# Minibinder interface with diadenosine tetraphosphate hydrolase

The target is diadenosine tetraphosphate hydrolase from Bacillaceae.

Target sequence: MESSLSNNKRGIAVVCNICEKHRNNEHILYEDNHWIVSMGPYESQVQGYIYLEPKRHIENWTEFNEDELLEMGKLIKKVESTIKRILDIDRLYVVTISEAVRHIHLHLIPREVGGEVRGLSLIEKATQQKASNMEMTMREFKSYENKIVLFLSD

Starting binder: MSRAAVLLRRLAQYRAAGNRVIEVPFEGGNGRSFRAFIVYEDDLVNAFVLNEDDDDAVVVDRDEDVEEGDEFDASQFDDGSFDVSVRR

Modelled complex:
């Protein structure tokens, strides 16, 4: 049985939100042998924002094994292809931070053609999860989520 | 895994989570059979069409508000796209 808890300091168990999310099958759009694709939060108001999360609880790039590294690039390509079927995007930003949640994960942040917010400002908008303008409705968000799930199976 | 198989798995996940799922079988162009699914999730309704013959599935976007107990119609437009709407 894999635990969502990790031992970070002197044997003290630390709850990992990502491990717990995976164990509970929450918000999963797709998974392969090593990776889980999950939806970025509605509150960010960045359409197409997606997380790539390794199934193993690791905190540093040096901890990845060869299979995890090999599949990462293929999965990024697959996600971009899927997003492009639904949204008209010009760039896909791929960002790794993992400060608040130490379980390493990638932020995949699409920048739509003609988007006014871009670059570091768009990355900040996505990762702070506190948009002041809720132009995207929850209905639109869920519709997009369901389309991604269907298309990622391809 | 085909889109049809993915949809069926996701419907099973919705049911396991306690979400109500309504099935509406219908015929499209040339008498082909389809199955529409309406899933109640929180305050929202998600709609899908399963096309088993082509091993395919699509999301049907909806703008209508719905209420518990509403009945639904499903049909196919001439361009092949689908409609799922509240029966009036």
């Amino acid at each position: 049985m894999e635990s969502s808890l990790s031992n970070n300091k002197r044997g003290i168990a630390v709850v990992c939100n990502i491990c717990e999310k995976h164990r509970n099958n929450e918000h999963i759009l797709y998974e392969d042998n090593h990776w889980i694709v999950s939806m970025g939060p509605y509150e960010s108001q960045v359409q197409g924002y997606i997380y790539l999360e390794p199934k193993r609880h690791i905190e540093n790039w040096t901890e990845f094994n060869e299979d995890e590294l090999l599949e990462m690039g293929k999965l990024i390509k697959k996600v971009e292809s899927t997003i492009k079927r639904i949204l008209d995007i010009d760039r896909l930003y791929v960002v790794t931070i993992s400060e608040a949640v130490r379980h390493i994960h990638l932020h995949l942040i699409p920048r739509e053609v003609g988007g006014e917010v871009r670059g570091l400002s768009l990355i900040e908008k996505a990762t702070q999860q506190k948009a002041s303008n809720m132009e995207m409705t929850m209905r639109e968000f869920k519709s997009y989520e369901n389309k991604i799930v269907l298309f990622l199976s391809d | 895994m085909s889109r049809a198989a993915v949809l069926l798995r996701r419907l099973a996940q919705y049911r396991a989570a306690g979400n109500r799922v309504i099935e509406v079988p219908f015929e499209g162009g040339n008498g082909r059979s389809f199955r529409a699914f309406i899933v109640y999730e929180d305050d929202l309704v998600n709609a899908f069409v399963l096309n088993e013959d082509d091993d395919d599935a699509v999301v049907v976007d909806r703008d209508e508000d719905v209420e518990e107990g509403d009945e639904f119609d499903a049909s196919q437009f001439d361009d092949g796209s689908f409609d799922v709407s509240v029966r009036r």

All structures and outcomes here are computed predictions of binding, and none is a measurement.

## Helix 1 and the binder's sheet

The first mutant, R3T with F48I and V59A, ranks far worse than the starting design. In helix 1 of the binder, R3 pairs with target D154 and rests on F151. In the sheet, F48 lies against target N146, and V59 against N146, K147 and L150. All three replacements are smaller, so lost reach and packing are likely causes, but the mutant has no reliable placement on the target to confirm this.

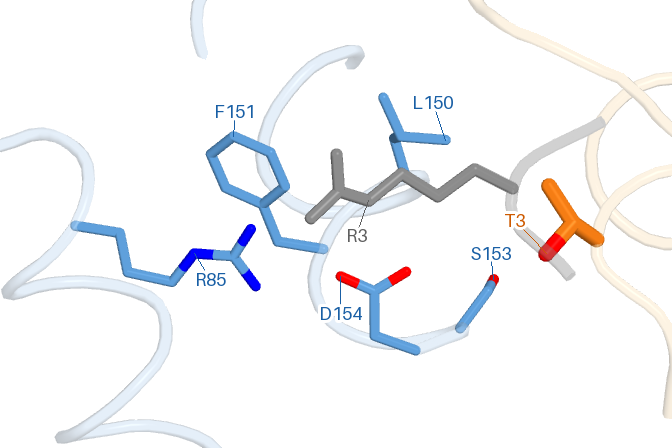
R3T near target R85, F151 and D154, with the old side chain in gray, the new one in orange and target residues in blue. Only one of the repeated predictions is pictured each time, with dashes for its possible hydrogen bonds; a bond that most other predictions lack is treated as absent in the text.

R3K, N46F and D55G together rank better. K3 keeps the salt bridge to target D154, still near the positive R85, and leans on L150 instead of F151. On strand 3, F46 trades a hydrogen bond to target N146 for packing against K142 and S143, plausibly covering the lysine's hydrocarbon stem. Position 55 makes no lasting contact either way. Binder R10 gains packing with target E145, while binder L44 loses it with K142. The credit cannot be divided, and all three mutations enter the working design.

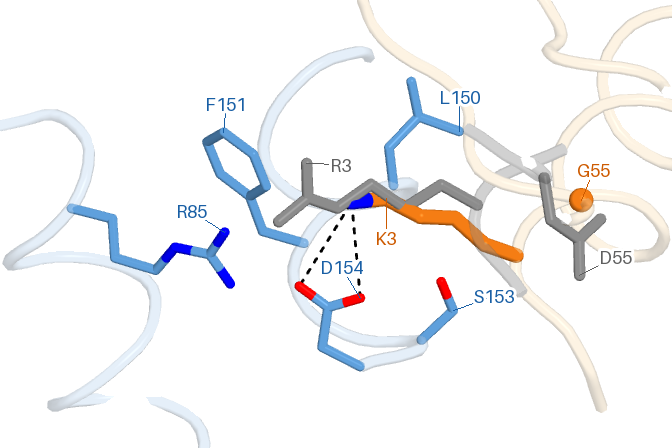
R3K and D55G, shown with target R85, L150 and D154.

Combining S2Y, Y14N and D65Y is predicted to destabilize the complex greatly, and no dependable pose emerges. Binder S2 only grazes target S153, and D65 has no stable contact in the working design. Y14, however, hydrogen-bonds to target N146, which the much shorter asparagine probably cannot reach.

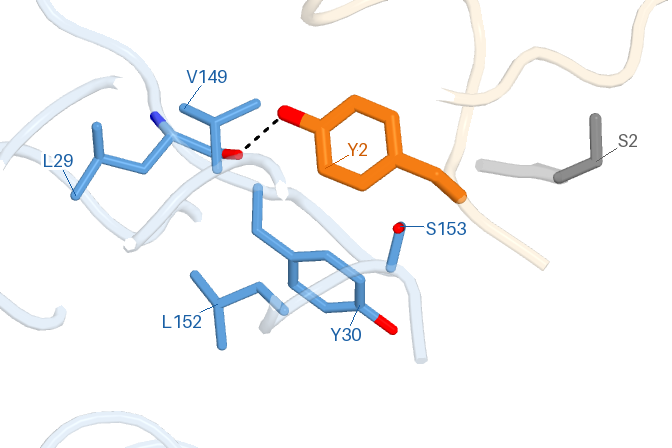
S2Y with target V149, L152 and S153.

The mutant carrying K3Q, L44Q and V45D ranks worse. Neutral Q3 gives up the salt bridge to target D154 and only brushes its neighbors. Q44 still meets target M138 but no longer packs against R139, and binder E41 loses its packing with K142. D45 gains a salt bridge and a backbone hydrogen bond with target R139, apparently too little to offset these losses.

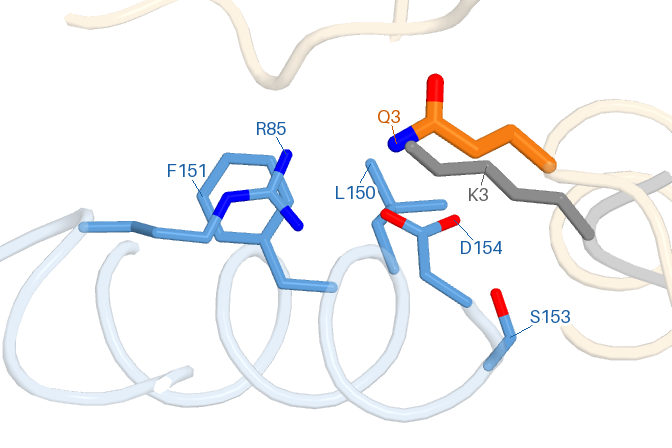
K3Q beside target R85, L150 and D154.

## Contacts along the target helix from K142 to S153

With E41F, F46Y and A57R, the design ranks far worse and has no trustworthy binding mode. E41F removes the acid that pairs with target K142, and F46Y adds a hydroxyl to the ring lying on K142 and S143. A57R puts a long, charged side chain where a methyl group meets target L150. Any of these could be responsible.

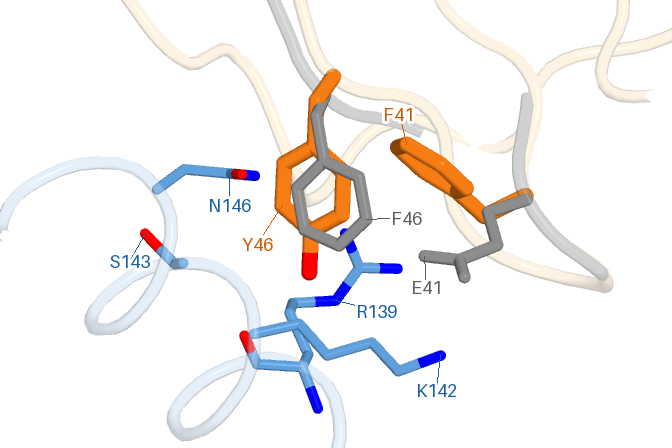
F46Y and E41F, overlaid on the earlier design's pose, with target R139, K142, S143 and N146.

A large predicted destabilization follows L7Q, R10K and Y14F, all in helix 1. Binder L7 offers target L150 a nonpolar partner, which glutamine would make polar. R10 forms a salt bridge with target E145, hydrogen-bonds to N146 and lies against V149; lysine keeps the charge but has fewer hydrogen-bond donors. F14 lacks the hydroxyl for bonding to target N146. These losses are inferred, as the mutant's placement is uncertain.

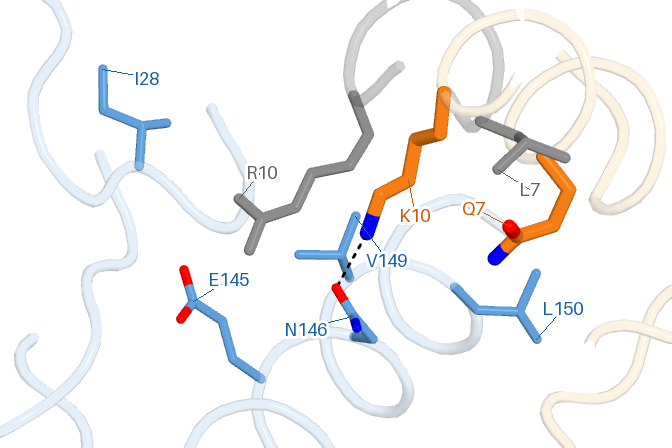
R10K and L7Q facing target E145, N146, V149 and L150.

V6L, Y14L and F46T also rank far worse, with no settled pose. Binder V6 fits against target V149 and S153, where leucine may be too long. L14 cannot supply the side-chain hydrogen bond to target N146, and T46 offers far less surface than phenylalanine for covering K142.

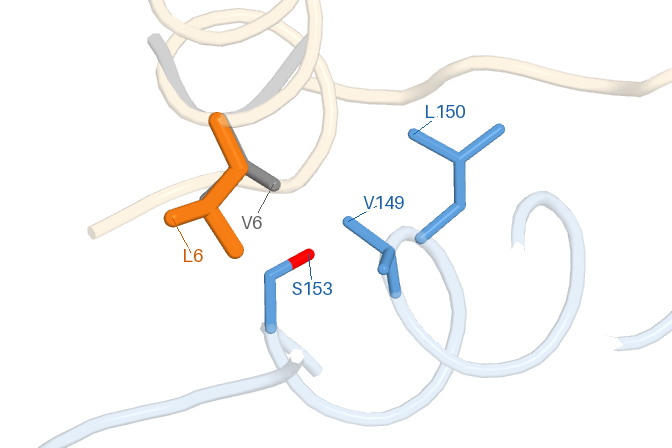
V6L, placed on the earlier design's pose, next to target V149, L150 and S153.

Introducing R10E, D43R and D61E is predicted to destabilize the complex severely. E10 would face target E145 with a like charge, replacing a salt bridge with repulsion. Loop residue D43 lies at the edge of target R139, where arginine could also be repelled. D61E keeps the charge that pairs with target K147 but lengthens the side chain. Without a credible pose, the charge reversals are only the likeliest explanation.

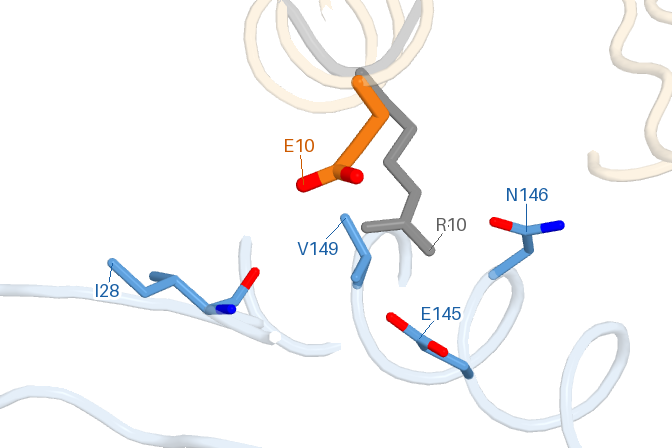
R10E, superimposed on the earlier design's pose, with target E145, N146 and V149.

## The surface around target N146 and M138

The mutant with F48Y, V58S and S85T ranks far below the working design and cannot be placed with confidence. Binder V58 hardly meets target L150, and S85 has no regular contact. F48 sits directly against target N146, so the added hydroxyl may be crowded there. V58S could also weaken strand 4, since valine favors β-structure.

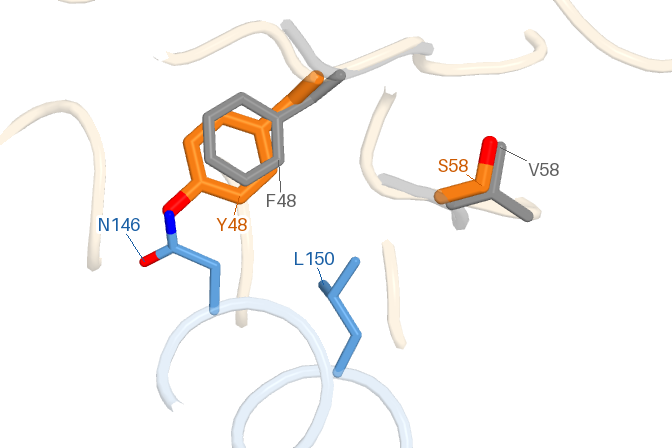
F48Y and V58S with target N146 and L150.

F48Y returns alongside S2L and D65E, and again ranks far worse, without a reliable pose. Binder S2 and D65 contribute little contact in the working design. Two large drops sharing F48Y strengthen the suspicion that this site does not suit a hydroxyl, although the mutation is never tested alone.

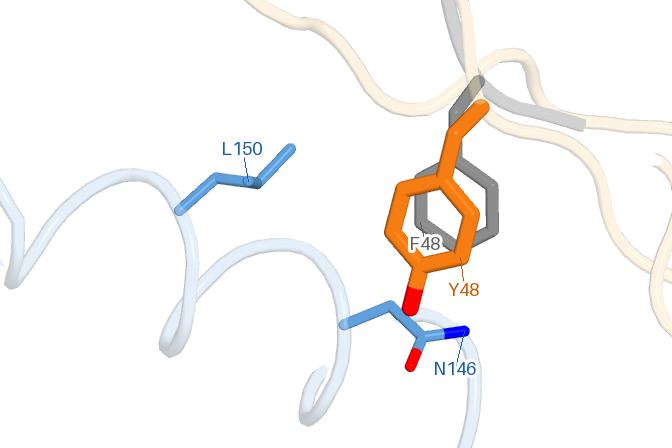
F48Y beside target N146 and L150.

Pairing L44Q with F48M is predicted to destabilize the complex sharply, leaving its geometry unresolved. Glutamine makes the binder's contact with target M138 and R139 more polar, and methionine replaces the flat ring against N146 with a flexible chain. The earlier L44Q mutant kept its pose, which points toward F48M, though the accompanying mutations differ.

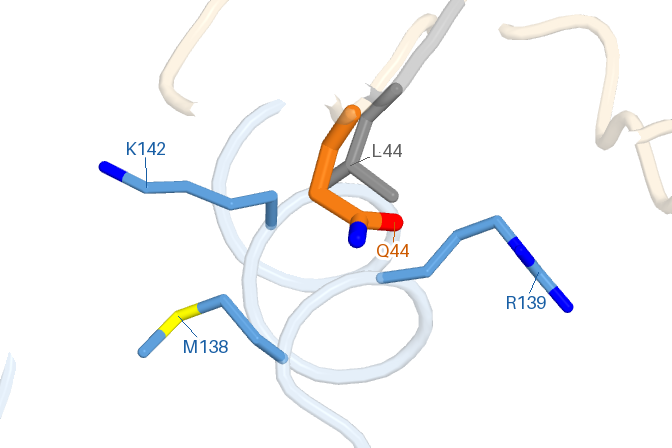
L44Q near target M138, R139 and K142.

Y14L, L44I and V59I rank far worse as a set, and no convincing pose is found. L14 again forfeits the hydrogen bond to target N146. I44 moves the branch point beside target M138 and R139, and I59 adds a carbon against N146 and K147. All three are hydrophobic, so shape or the missing bond probably matters here.

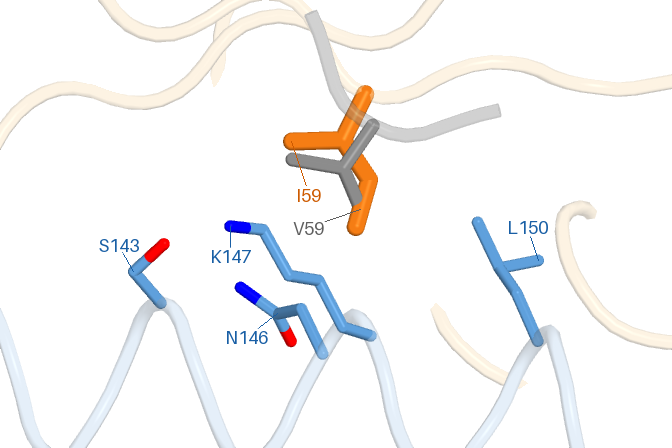
V59I with target S143, N146, K147 and L150.

## Helix 1 and its neighboring contacts

For V6L, L7F and Q13R, the prediction is a strongly destabilized complex with no well-defined arrangement. The first two enlarge binder side chains already resting on target V149, S153 and L150, and may push helix 1 away. Binder Q13 has no persistent contact to lose.

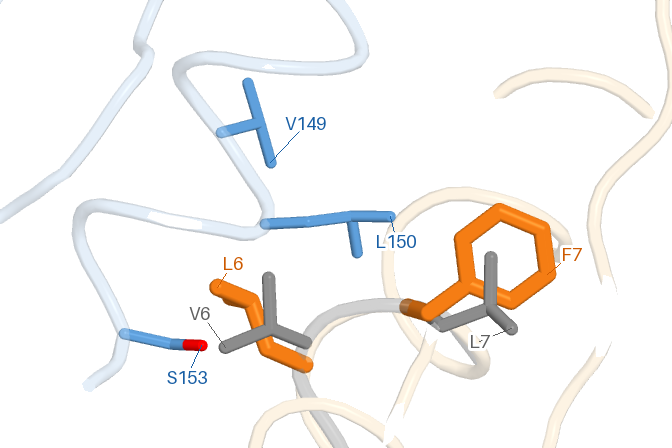
V6L and L7F, laid onto the earlier design's pose, with target V149, L150 and S153.

The combination of M1S, R10D and L44W ranks far worse, with its placement in doubt. Binder M1 only skims target S153. D10 brings a short acid toward target E145 in place of arginine's salt bridge, while W44 may be too bulky for the spot beside M138 and R139.

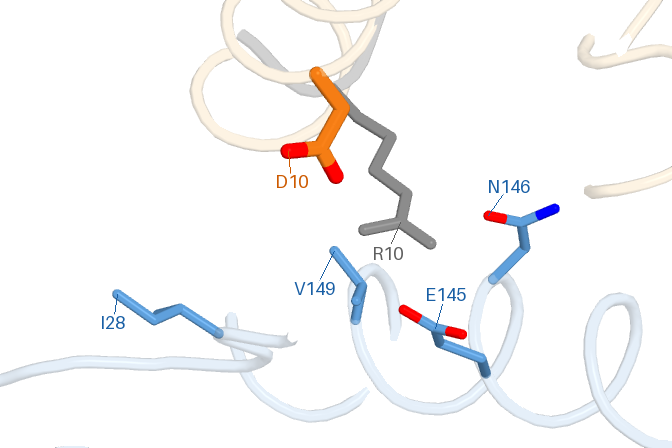
R10D, set on the earlier design's pose, facing target E145, N146 and V149.

Q13R, E41D and D63E are together predicted to stabilize the complex. R13 reaches a target loop and hydrogen-bonds to the backbone of N25 and I28, a job suited to arginine's length and many donors. D41 retains the salt bridge to target K142 with less packing, and E63 just reaches R139. The new hydrogen bonds are a plausible source of the gain, and suggest that Q13R was not the main problem beside V6L and L7F. All three mutations join the working design.

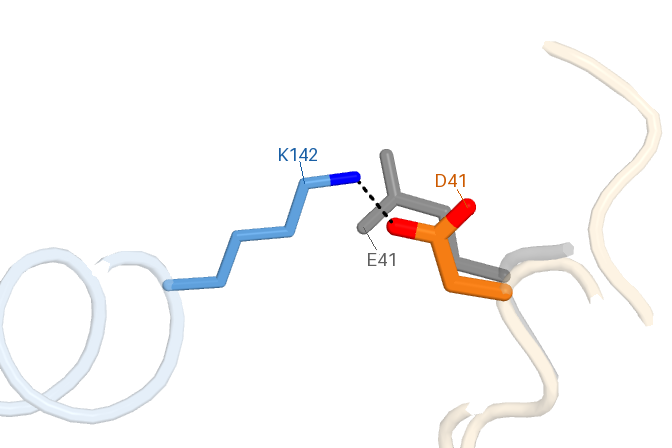
E41D with target K142.

## The loop near target R139 and the binder's periphery

F34Y, Y40F and R62Y leave the ranking about the same, so the working design is unchanged. Binder positions 34 and 40, on strand 2, make no sustained target contact before or after. R62 has a backbone hydrogen bond with target R139, whereas Y62 only brushes that residue, at no evident net cost.

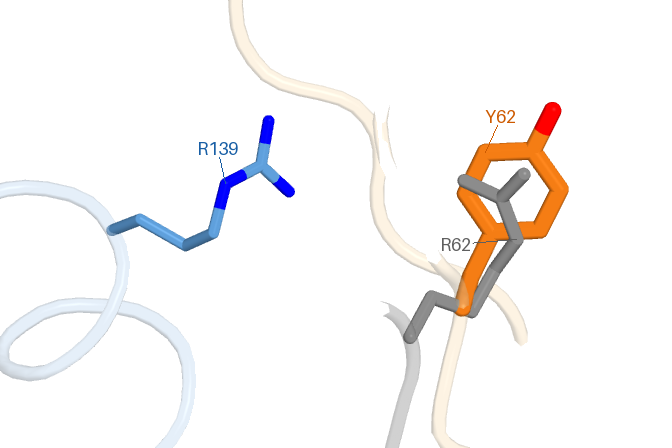
R62Y next to target R139.

R62Y paired with A74V ranks better, and both are kept. Y62 again makes only glancing contact with target R139, and position 74, on strand 5, stays off the interface. Nearby, binder D61 gains a hydrogen bond to target S143, and E63 a backbone hydrogen bond with R139. The loop may sit more favorably, but neither mutation can be credited alone.

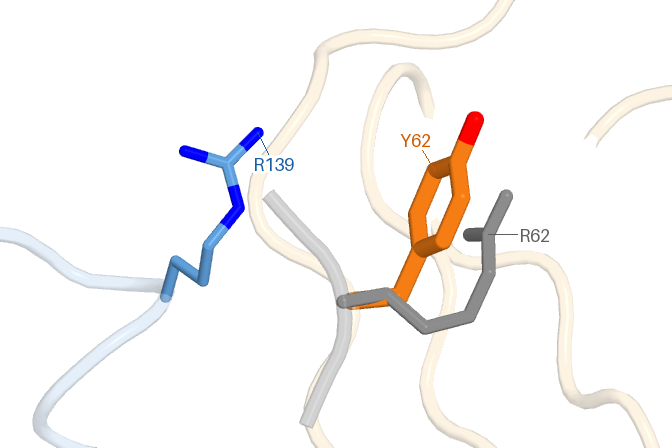
R62Y shown with target R139.

Adding M1E, L8E and S33T is predicted to stabilize the complex further, and these are carried forward too. Binder position 1 remains at the fringe of target S153, while positions 8 and 33 have no consistent contact in either form. The contacts do not explain the gain.

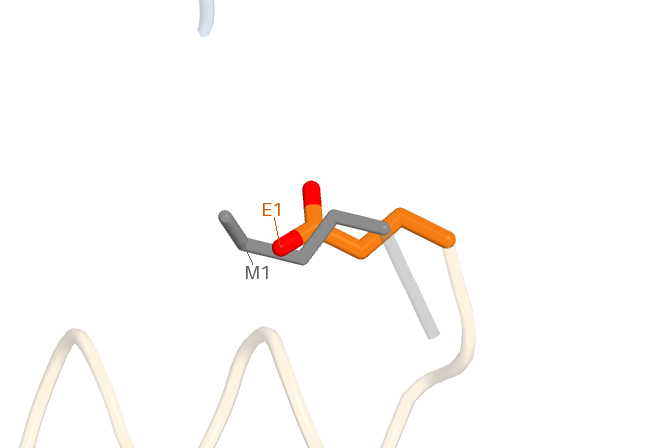
M1E, with no target residue close enough to be drawn.

## The complex as a whole

This last mutant is the best design overall. It ranks far better than the start, and its interface is predicted with confidence.

Final binder: ESKAAVLERRLARYRAAGNRVIEVPFEGGNGRTFRAFIVYDDDLVFAFVLNEDDGDAVVVDYEEDVEEGDEFDVSQFDDGSFDVSVRR

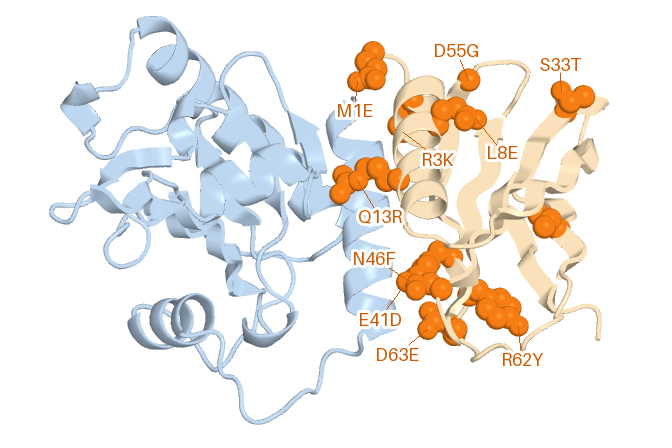
The final complex, with the target in pale blue, the binder in pale orange and side chains that differ from the start as orange spheres.

## What the target wants from a binder

The predictions favor a binder that surrounds target N146 with R10 and Y14 as hydrogen-bond partners and F48 and V59 as packing partners. Every mutant that alters one of these ranks far worse, although always with other mutations present. Close nonpolar fits are also favored: binder V6 against target V149 and S153, L44 against M138 and R139, and F46 against K142.

Around this core, the preferred charges complement the target's. Binder K3 and R10 meet target D154 and E145, while binder D41, D61 and D65 meet target K142, K147 and R139 in the final model. Binder R13 reaches the backbone of target I28, and E63 and E64 add backbone hydrogen bonds with R139.

The predictions argue against acids at binder position 10, losing the hydroxyl at 14, adding one at 48, and extra bulk at 6 and 7. Even conservative swaps in the core appear risky. Changes that keep a salt bridge, as at 3 and 41, or that fall at the rim or away from the target, are more often tolerated.